Mutating an antibody Fv against a bacterial FeS cluster biogenesis domain-containing protein

Target sequence: MITLTDAAATYIRALLTKKGDHAEFRLSLKKTGCSGYSYAPNVIAQLNDNDICVETDKGLKIYLDSRYTDYLKGLVIDYRDENTMGLKQKRLVFINPNEESRCGCGESFNIEK

Starting Fv: VH: QVQLQQSGPGLVKPSGTLSLTCAVSGASITDDALWSWVRQSPGRGLEWIGGIDDKRTASYSPSLKSRVTMSVDQPKNQFSLHLTSVTAADTAVYYCARDTYGFDYWGQGTLVTVSS VL: DIQLTQSPSSLSVSVGDRVTITCRASQAIFNFLAWYQQKPGKAPKLLLYAASYLQSGVPSRFSGSGSGTDFTLTISSLQPEDFATYYCQHEAHPEFFGGGTKVEIK

Folding the sequences together gives this model.
Amino acid sequence: MITLTDAAATYIRALLTKKGDHAEFRLSLKKTGCSGYSYAPNVIAQLNDNDICVETDKGLKIYLDSRYTDYLKGLVIDYRDENTMGLKQKRLVFINPNEESRCGCGESFNIEK
Amino acid sequence: QVQLQQSGPGLVKPSGTLSLTCAVSGASITDDALWSWVRQSPGRGLEWIGGIDDKRTASYSPSLKSRVTMSVDQPKNQFSLHLTSVTAADTAVYYCARDTYGFDYWGQGTLVTVSS
Amino acid sequence: DIQLTQSPSSLSVSVGDRVTITCRASQAIFNFLAWYQQKPGKAPKLLLYAASYLQSGVPSRFSGSGSGTDFTLTISSLQPEDFATYYCQHEAHPEFFGGGTKVEIK
């Protein structure tokens, strides 16, 4: 369903530990003016009623916004260096086989027409 | 409770500019959303015009792109539509709307008539 | 480009009837489909999003189904306030609206 690299799983576990008990990782999408959508990862303290719990291949639970579960099937989440405006820094990277294209900034993606 | 309140003139001369403003209360214009405009001519369906996000990046309908601009006034919590070079074909009811998971809140609508 | 074809274009029905409206996309769109209700002189009102999720404040007699290309809006028992025009729309490409389905009293 959802695949995490070892780097992504390590990073997400660290985020959850820092936030403390009852913290969960949530993934949704948000509308943008650039190319339609961007990924909206969050660490939440309380679950949303309509979220879907997904056990990943690393034993880590991820909560998905149920509205986007079909689109997010086959998603790979990585954590790696990205060069943004000349600044290289590690960040979560979302690799979705269902994306049509990305905005030039790399933050936003189009849904297939 | 989110409310969108439209303002602007309902009569525009041909070749003029249609200008409408949407004031947002109960939510912030900086929220993650596409702040959008939709129009509907009498007896026809709905036509999306465009939308603008909190970073002022806009997406416009391909058919109107050359004539439309949108803007955000963050201090006033408002967003606006400008459509230039109007003709009688632009006569319609214009709505502002918030697009998050579909258009969940709509303005009251403004009938704009393009006439001499 | 995606085309959304609604059927029927109009219905004559009675209070209490089960009403079914369809929206067909020319290409698969996952569940990125919204349904709106519009009464004369009023702004549209969001009924359903993501094909099947009920917007807050919308009565449970409204339901949606479908994924991919074929989508259905169902009103399980029509009420007098449900006479209106219904539109589907592609959520990810908002320029694509269906042509509407007018639900009228028989």

The site on this FeS cluster biogenesis protein includes a strand and loop running from S28 to Y37, with the basic pair K30 and K31, and a loop and helix running from S66 to Y71. Target residues carry no prefix, while H: and L: mark the binder's heavy and light chains, each numbered sequentially.

All structures and effects come from computing and comparing model interfaces, and none is measured. Each step mutates the incumbent, the best design so far, and is judged against it.

1. L:H93 hydrogen-bonds to the backbone of I111 and rests against K113. What does L:H93->F do? Prediction: The mutant is expected to bind much more weakly and is dropped. It cannot be placed reliably on the target, perhaps because phenylalanine lacks the ring nitrogens that let histidine form hydrogen bonds.

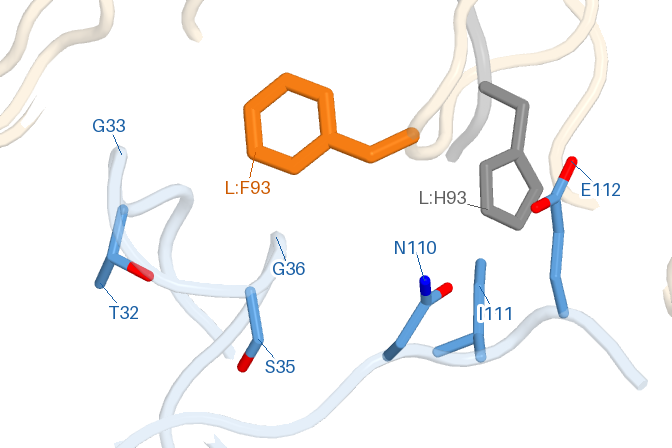
L:H93->F is shown near S35, G36 and I111, with the old side chain gray, the new one orange and target residues blue. Throughout, dashed lines are the polar contacts of just the one model drawn; some don't hold up in repeat predictions, and the text doesn't count them.

2. H:D99 forms a salt bridge with K31, and L:F30 lies against D70, Y71 and N98. How does H:D99->M/L:F30->L fare? Prediction: The calculation strongly disfavors the pair and yields no dependable complex. A charge and an aromatic ring disappear together, so this step cannot apportion the blame.

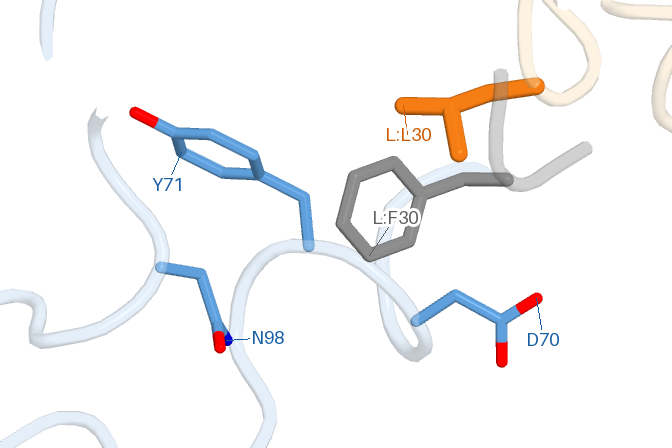
L:F30->L is shown with D70, Y71 and N98.

3. H:D32, in CDR-H1, contacts K30 and pairs with its charge. What follows from H:D32->Y? Prediction: The mutation is predicted to be very damaging, and the binding geometry becomes uncertain. A bulky neutral ring probably cannot replace an acid beside this lysine.

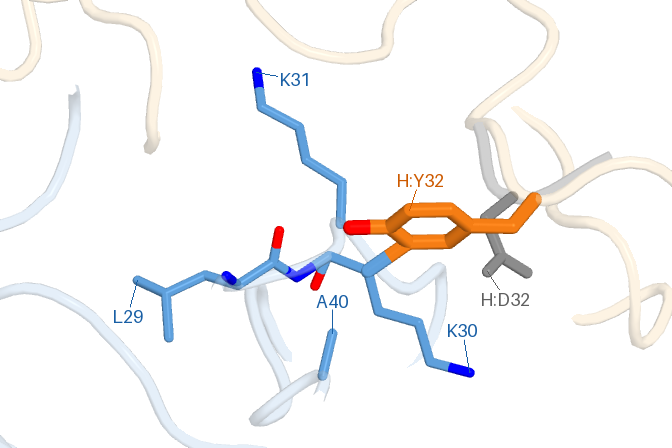
H:D32->Y appears beside L29, K30 and K31.

4. H:Y101, in CDR-H3, hydrogen-bonds to R67 and leans on both R67 and Y68. What is the effect of H:Y101->M? Prediction: Binding is predicted to be weaker, with no trustworthy placement. Methionine is hydrophobic but has neither the flat ring nor the hydroxyl, and either loss could matter.

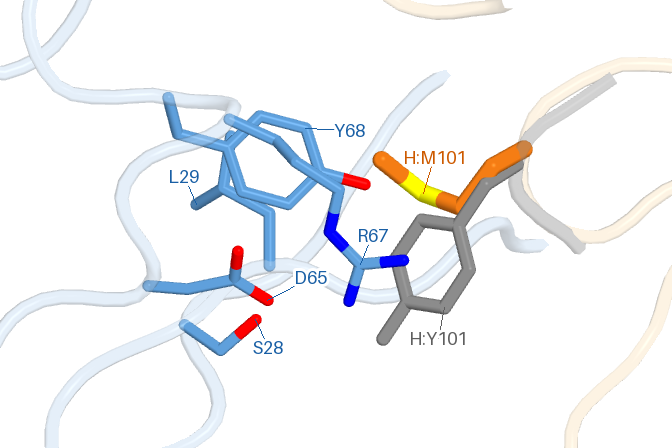
H:Y101->M is drawn with L29, R67 and Y68.

5. How does H:Y101->R fare in place of the same tyrosine against R67 and Y68? Prediction: It too is disfavored by the calculation, and its contacts are unresolved. Arginine can form hydrogen bonds, but it gives up the aromatic ring and would plausibly be repelled by R67.

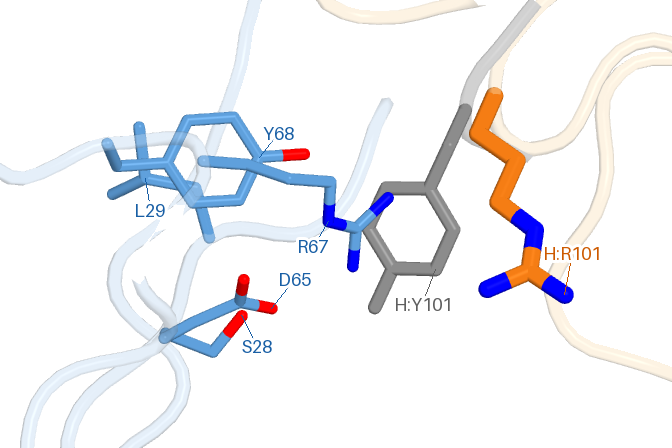
H:Y101->R is drawn with D65, R67 and Y68.

6. L:F32, in CDR-L1, nestles against Y68, Y71 and I111. What happens with L:F32->Y? Prediction: The design is predicted to bind far more weakly, and no credible complex emerges. Only a hydroxyl is added, which suggests that this largely hydrophobic patch lacks either room or a partner for it.

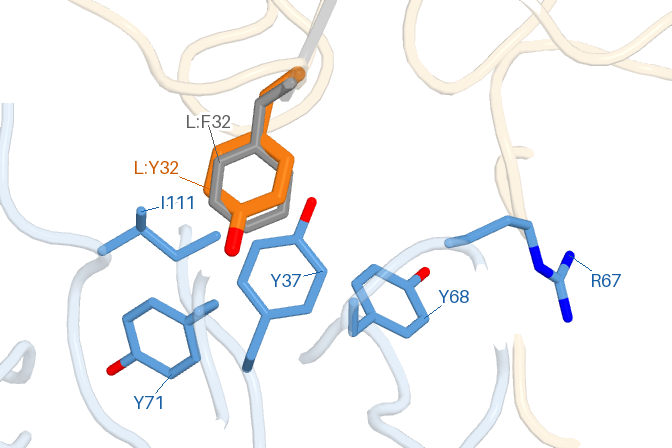
L:F32->Y is shown among Y37, Y68, Y71 and I111.

7. H:T57, in CDR-H2, touches the target loop at G33 and C34. What does H:T57->K change? Prediction: The mutation is predicted to be tolerated, without displacing the incumbent. Lysine meets the same two residues, possibly through its hydrocarbon stem while the charged tip stays in solvent.

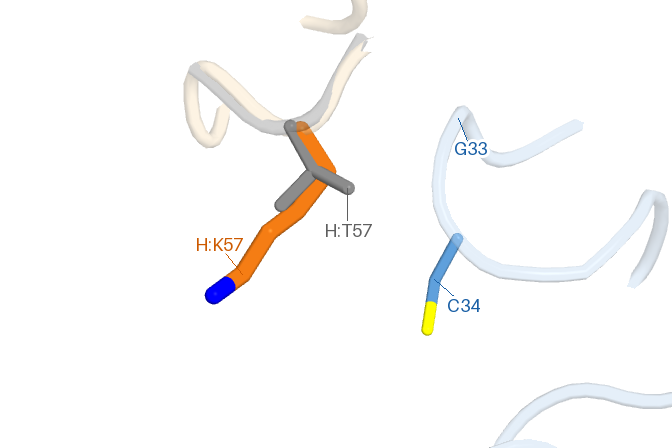
H:T57->K appears next to G33 and C34.

8. L:F32 contacts Y68, Y71 and I111, while the framework residue L:Y49 lies against R67. What comes of L:F32->L/L:Y49->E? Prediction: Computed binding is about the same, so the incumbent stays. Leucine keeps Y68 and I111 but loses Y71, and glutamate adds a salt bridge to R67. Elsewhere, L:F30 reaches I111 and L:Y53 reaches N50, while H:Y101 loses its hydrogen bond to R67. The gains and losses may cancel.

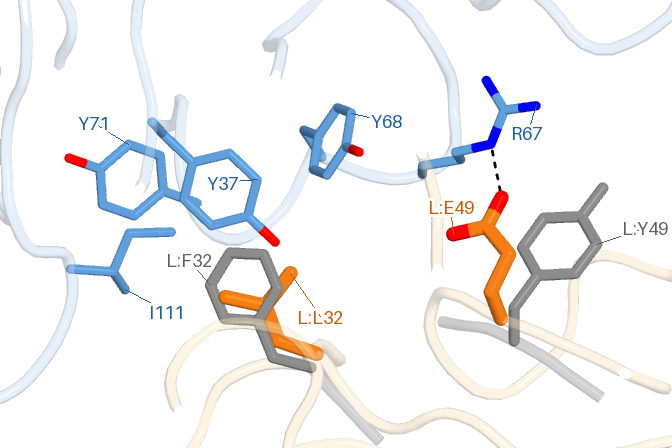
L:F32->L/L:Y49->E is shown with R67, Y68, Y71 and I111.

9. L:N31, in CDR-L1, hydrogen-bonds to the backbone of R67. How does L:N31->D fare? Prediction: It is strongly disfavored by the calculation, with no settled binding mode. If the asparagine amide donates to a backbone carbonyl, aspartate cannot take over that role, and its charge may also sit poorly near D70.

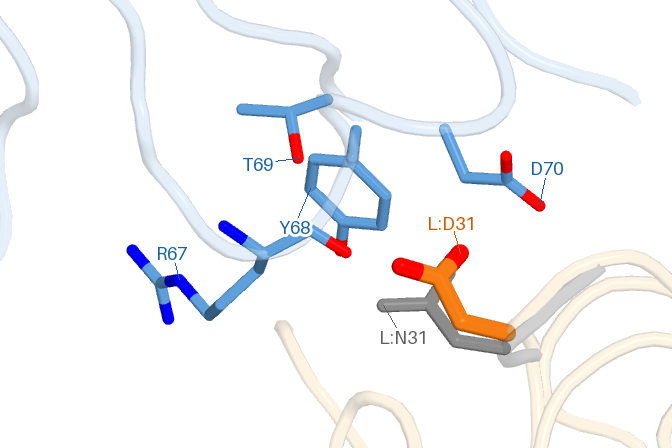
L:N31->D is drawn alongside R67, Y68, T69 and D70.

10. L:F30 covers N98 and the helix residues D70 and Y71. What does L:F30->L do alone? Prediction: Much weaker binding is predicted, and the complex is poorly defined. This surface seems to need a broad ring more than hydrophobicity alone. The mutation could account for step 2 by itself, leaving the importance of H:D99 open.

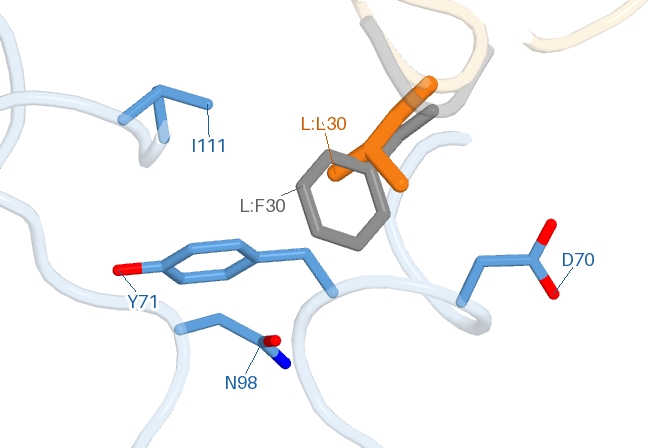
L:F30->L appears with D70, Y71, N98 and I111.

11. H:Y101 engages R67 and Y68, and L:A92, in CDR-L3, touches Y37 and I111. What follows from H:Y101->Q/L:A92->L? Prediction: The pair is predicted to be damaging and gives no reliable contacts to inspect. Losing the tyrosine may be enough, as in steps 4 and 5, so leucine's own effect is unknown.

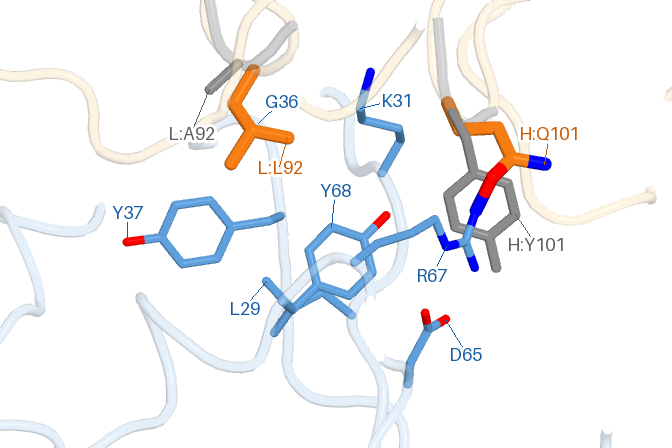
H:Y101->Q/L:A92->L is shown with G36, Y37, R67 and Y68.

12. L:Y53, in CDR-L2, hydrogen-bonds to S66 and lies over S66 and R67. What is the effect of L:Y53->N? Prediction: It is predicted to be tolerated, though it is not carried forward. Asparagine only grazes those two residues, so the tyrosine's contacts apparently contribute little.

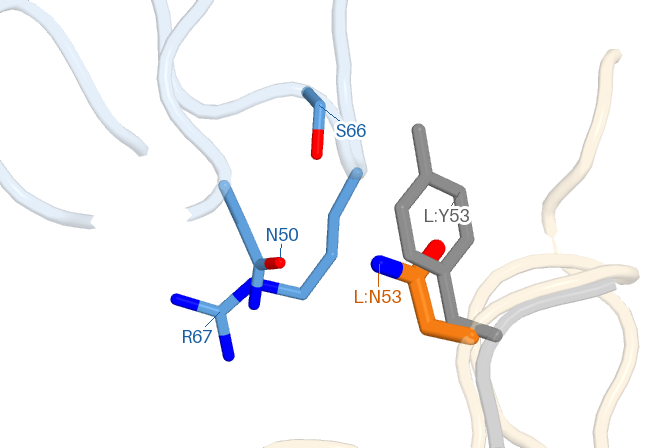
L:Y53->N is drawn near N50, S66 and R67.

13. H:Y101 sits against R67 and Y68, and the backbone of L:E91 hydrogen-bonds to K31. How does H:Y101->W/L:E91->D fare? Prediction: The design is expected to bind far more weakly, and its orientation is uncertain. Tryptophan may be too large, or the shorter acid may unsettle CDR-L3, but the two effects cannot be separated.

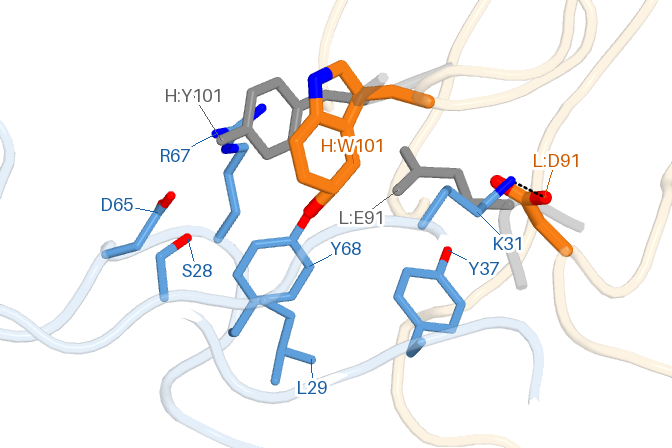
H:Y101->W/L:E91->D appears with K31, Y37, R67 and Y68.

14. L:E95, in CDR-L3, makes only glancing contact with K113. What does L:E95->D do? Prediction: It is predicted to be severely damaging, with no convincing placement on the target. The original contact does not explain so large an effect.

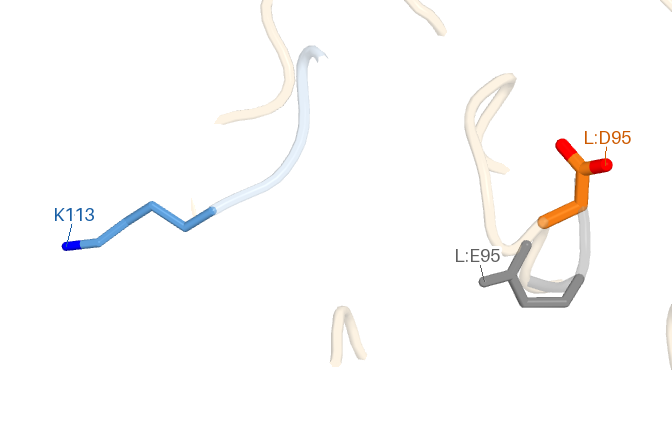
L:E95->D is shown with K113.

15. L:F32 rests on Y68, Y71 and I111, and L:Y49 on R67. What comes of L:F32->V/L:Y49->H? Prediction: The calculation heavily disfavors the pair and leaves the complex unresolved. Short, branched valine may fail to fill the hydrophobic patch, although this step alone isolates neither mutation.

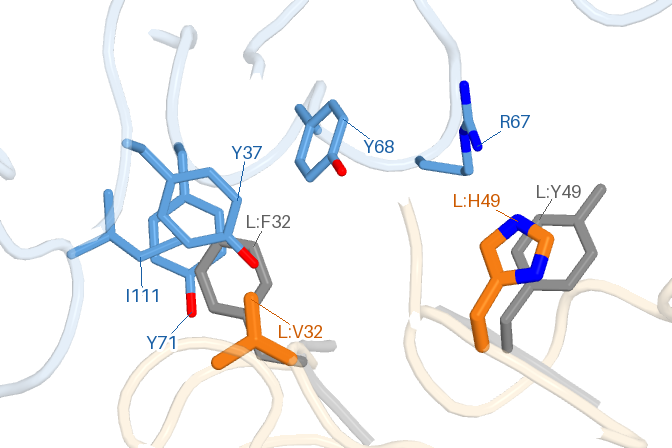
L:F32->V/L:Y49->H is drawn with R67, Y68, Y71 and I111.

16. What happens when L:Y49->H alone replaces the tyrosine lying against R67? Prediction: The design is predicted to bind more tightly and becomes the incumbent. Histidine scarcely reaches R67, so new contacts do not explain the gain, though a smaller ring may ease crowding. The result points to valine as the likely problem in step 15.

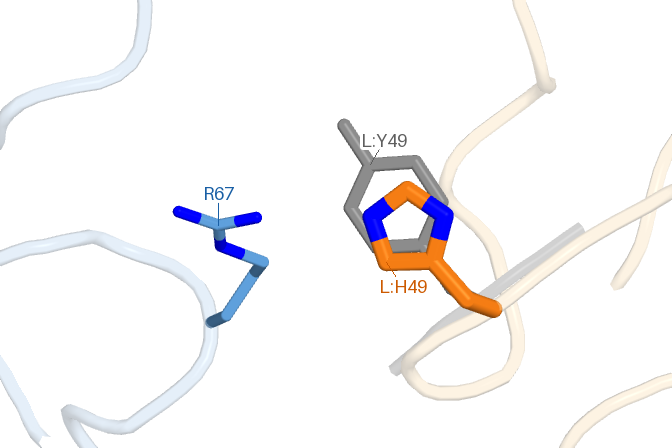
L:Y49->H appears beside R67.

17. L:Y53 contacts R67 and hydrogen-bonds to S66, while L:A92 touches Y37 and I111. With L:H49 in place, how does L:Y53->W/L:A92->K fare? Prediction: The pair is strongly favored by the calculation, and both mutations join the incumbent. Tryptophan gives up S66 and spreads over N50 and R67. Lysine lies along G36 and Y37 and hydrogen-bonds to the backbone of S35. In addition, H:Y101 gains contact with Y37 and a hydrogen bond to the L29 backbone, and L:F32 reaches L29. The longer side chain and broader ring may seat the Fv more closely, but neither can be credited alone.

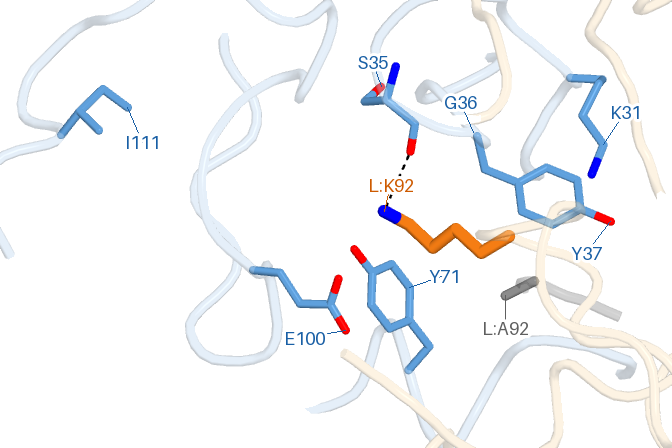
L:A92->K is shown with S35, G36, Y37 and I111.

18. In the incumbent, L:H49 now hydrogen-bonds to R67. What does L:H49->W do? Prediction: Binding is predicted to be much weaker, so histidine stays. Tryptophan touches R67 without the hydrogen bond, and both H:Y101 and L:E91 lose their packing against Y37. Its bulk may shift the Fv, consistent with the earlier preference for histidine over tyrosine.

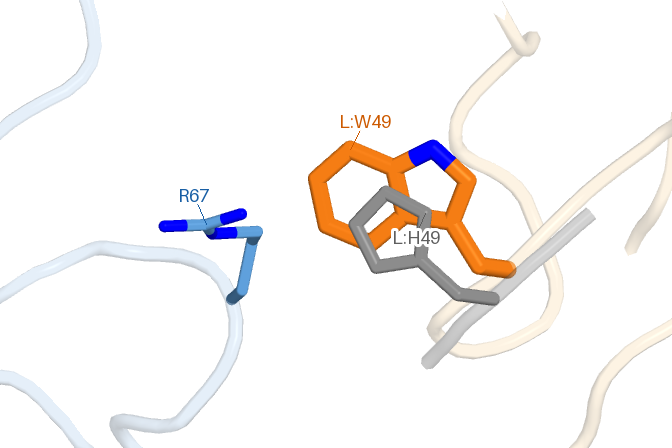
L:H49->W is drawn next to R67.

The best design overall comes from step 17. It carries L:Y49->H/L:Y53->W/L:A92->K and is predicted to bind far more tightly than the starting Fv, with a confidently modelled interface.

Final Fv: VH: QVQLQQSGPGLVKPSGTLSLTCAVSGASITDDALWSWVRQSPGRGLEWIGGIDDKRTASYSPSLKSRVTMSVDQPKNQFSLHLTSVTAADTAVYYCARDTYGFDYWGQGTLVTVSS VL: DIQLTQSPSSLSVSVGDRVTITCRASQAIFNFLAWYQQKPGKAPKLLLHAASWLQSGVPSRFSGSGSGTDFTLTISSLQPEDFATYYCQHEKHPEFFGGGTKVEIK

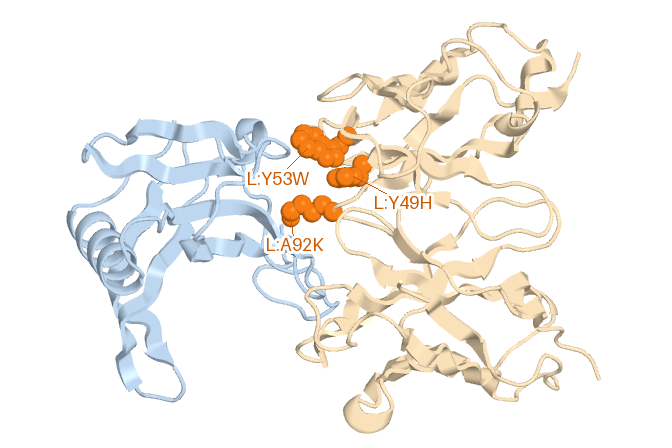
The whole final complex is shown with the target pale blue, the binder pale orange and the side chains that differ from the start as orange spheres.

For this target, the predictions favor an aromatic core against R67, Y68 and Y71, made of L:F30, L:F32 and H:Y101. Every design that replaces H:Y101 or L:F30 fares worse, and the only tolerated replacement of L:F32 is leucine, tested together with L:Y49->E. Around that core they favor specific polar partners: the acid H:D32 for K30, the amide L:N31 for the R67 backbone, and L:H93, which hydrogen-bonds to E100 in the final model. H:D99 and L:E91 engage K31, though neither is tested alone.

The computed gains come from a modest-sized polar ring at L:H49, beside R67, and from the combination of a broad ring at L:W53 with a long hydrogen-bond donor at L:K92. There is some freedom at H:T57, which accepts lysine, and at L:Y53, which accepts asparagine. The predictions argue against tryptophan in place of L:H49, tyrosine or probably valine in place of L:F32, and an acid in place of L:N31. They also favor keeping L:E95 at full length, despite how little of the target it touches.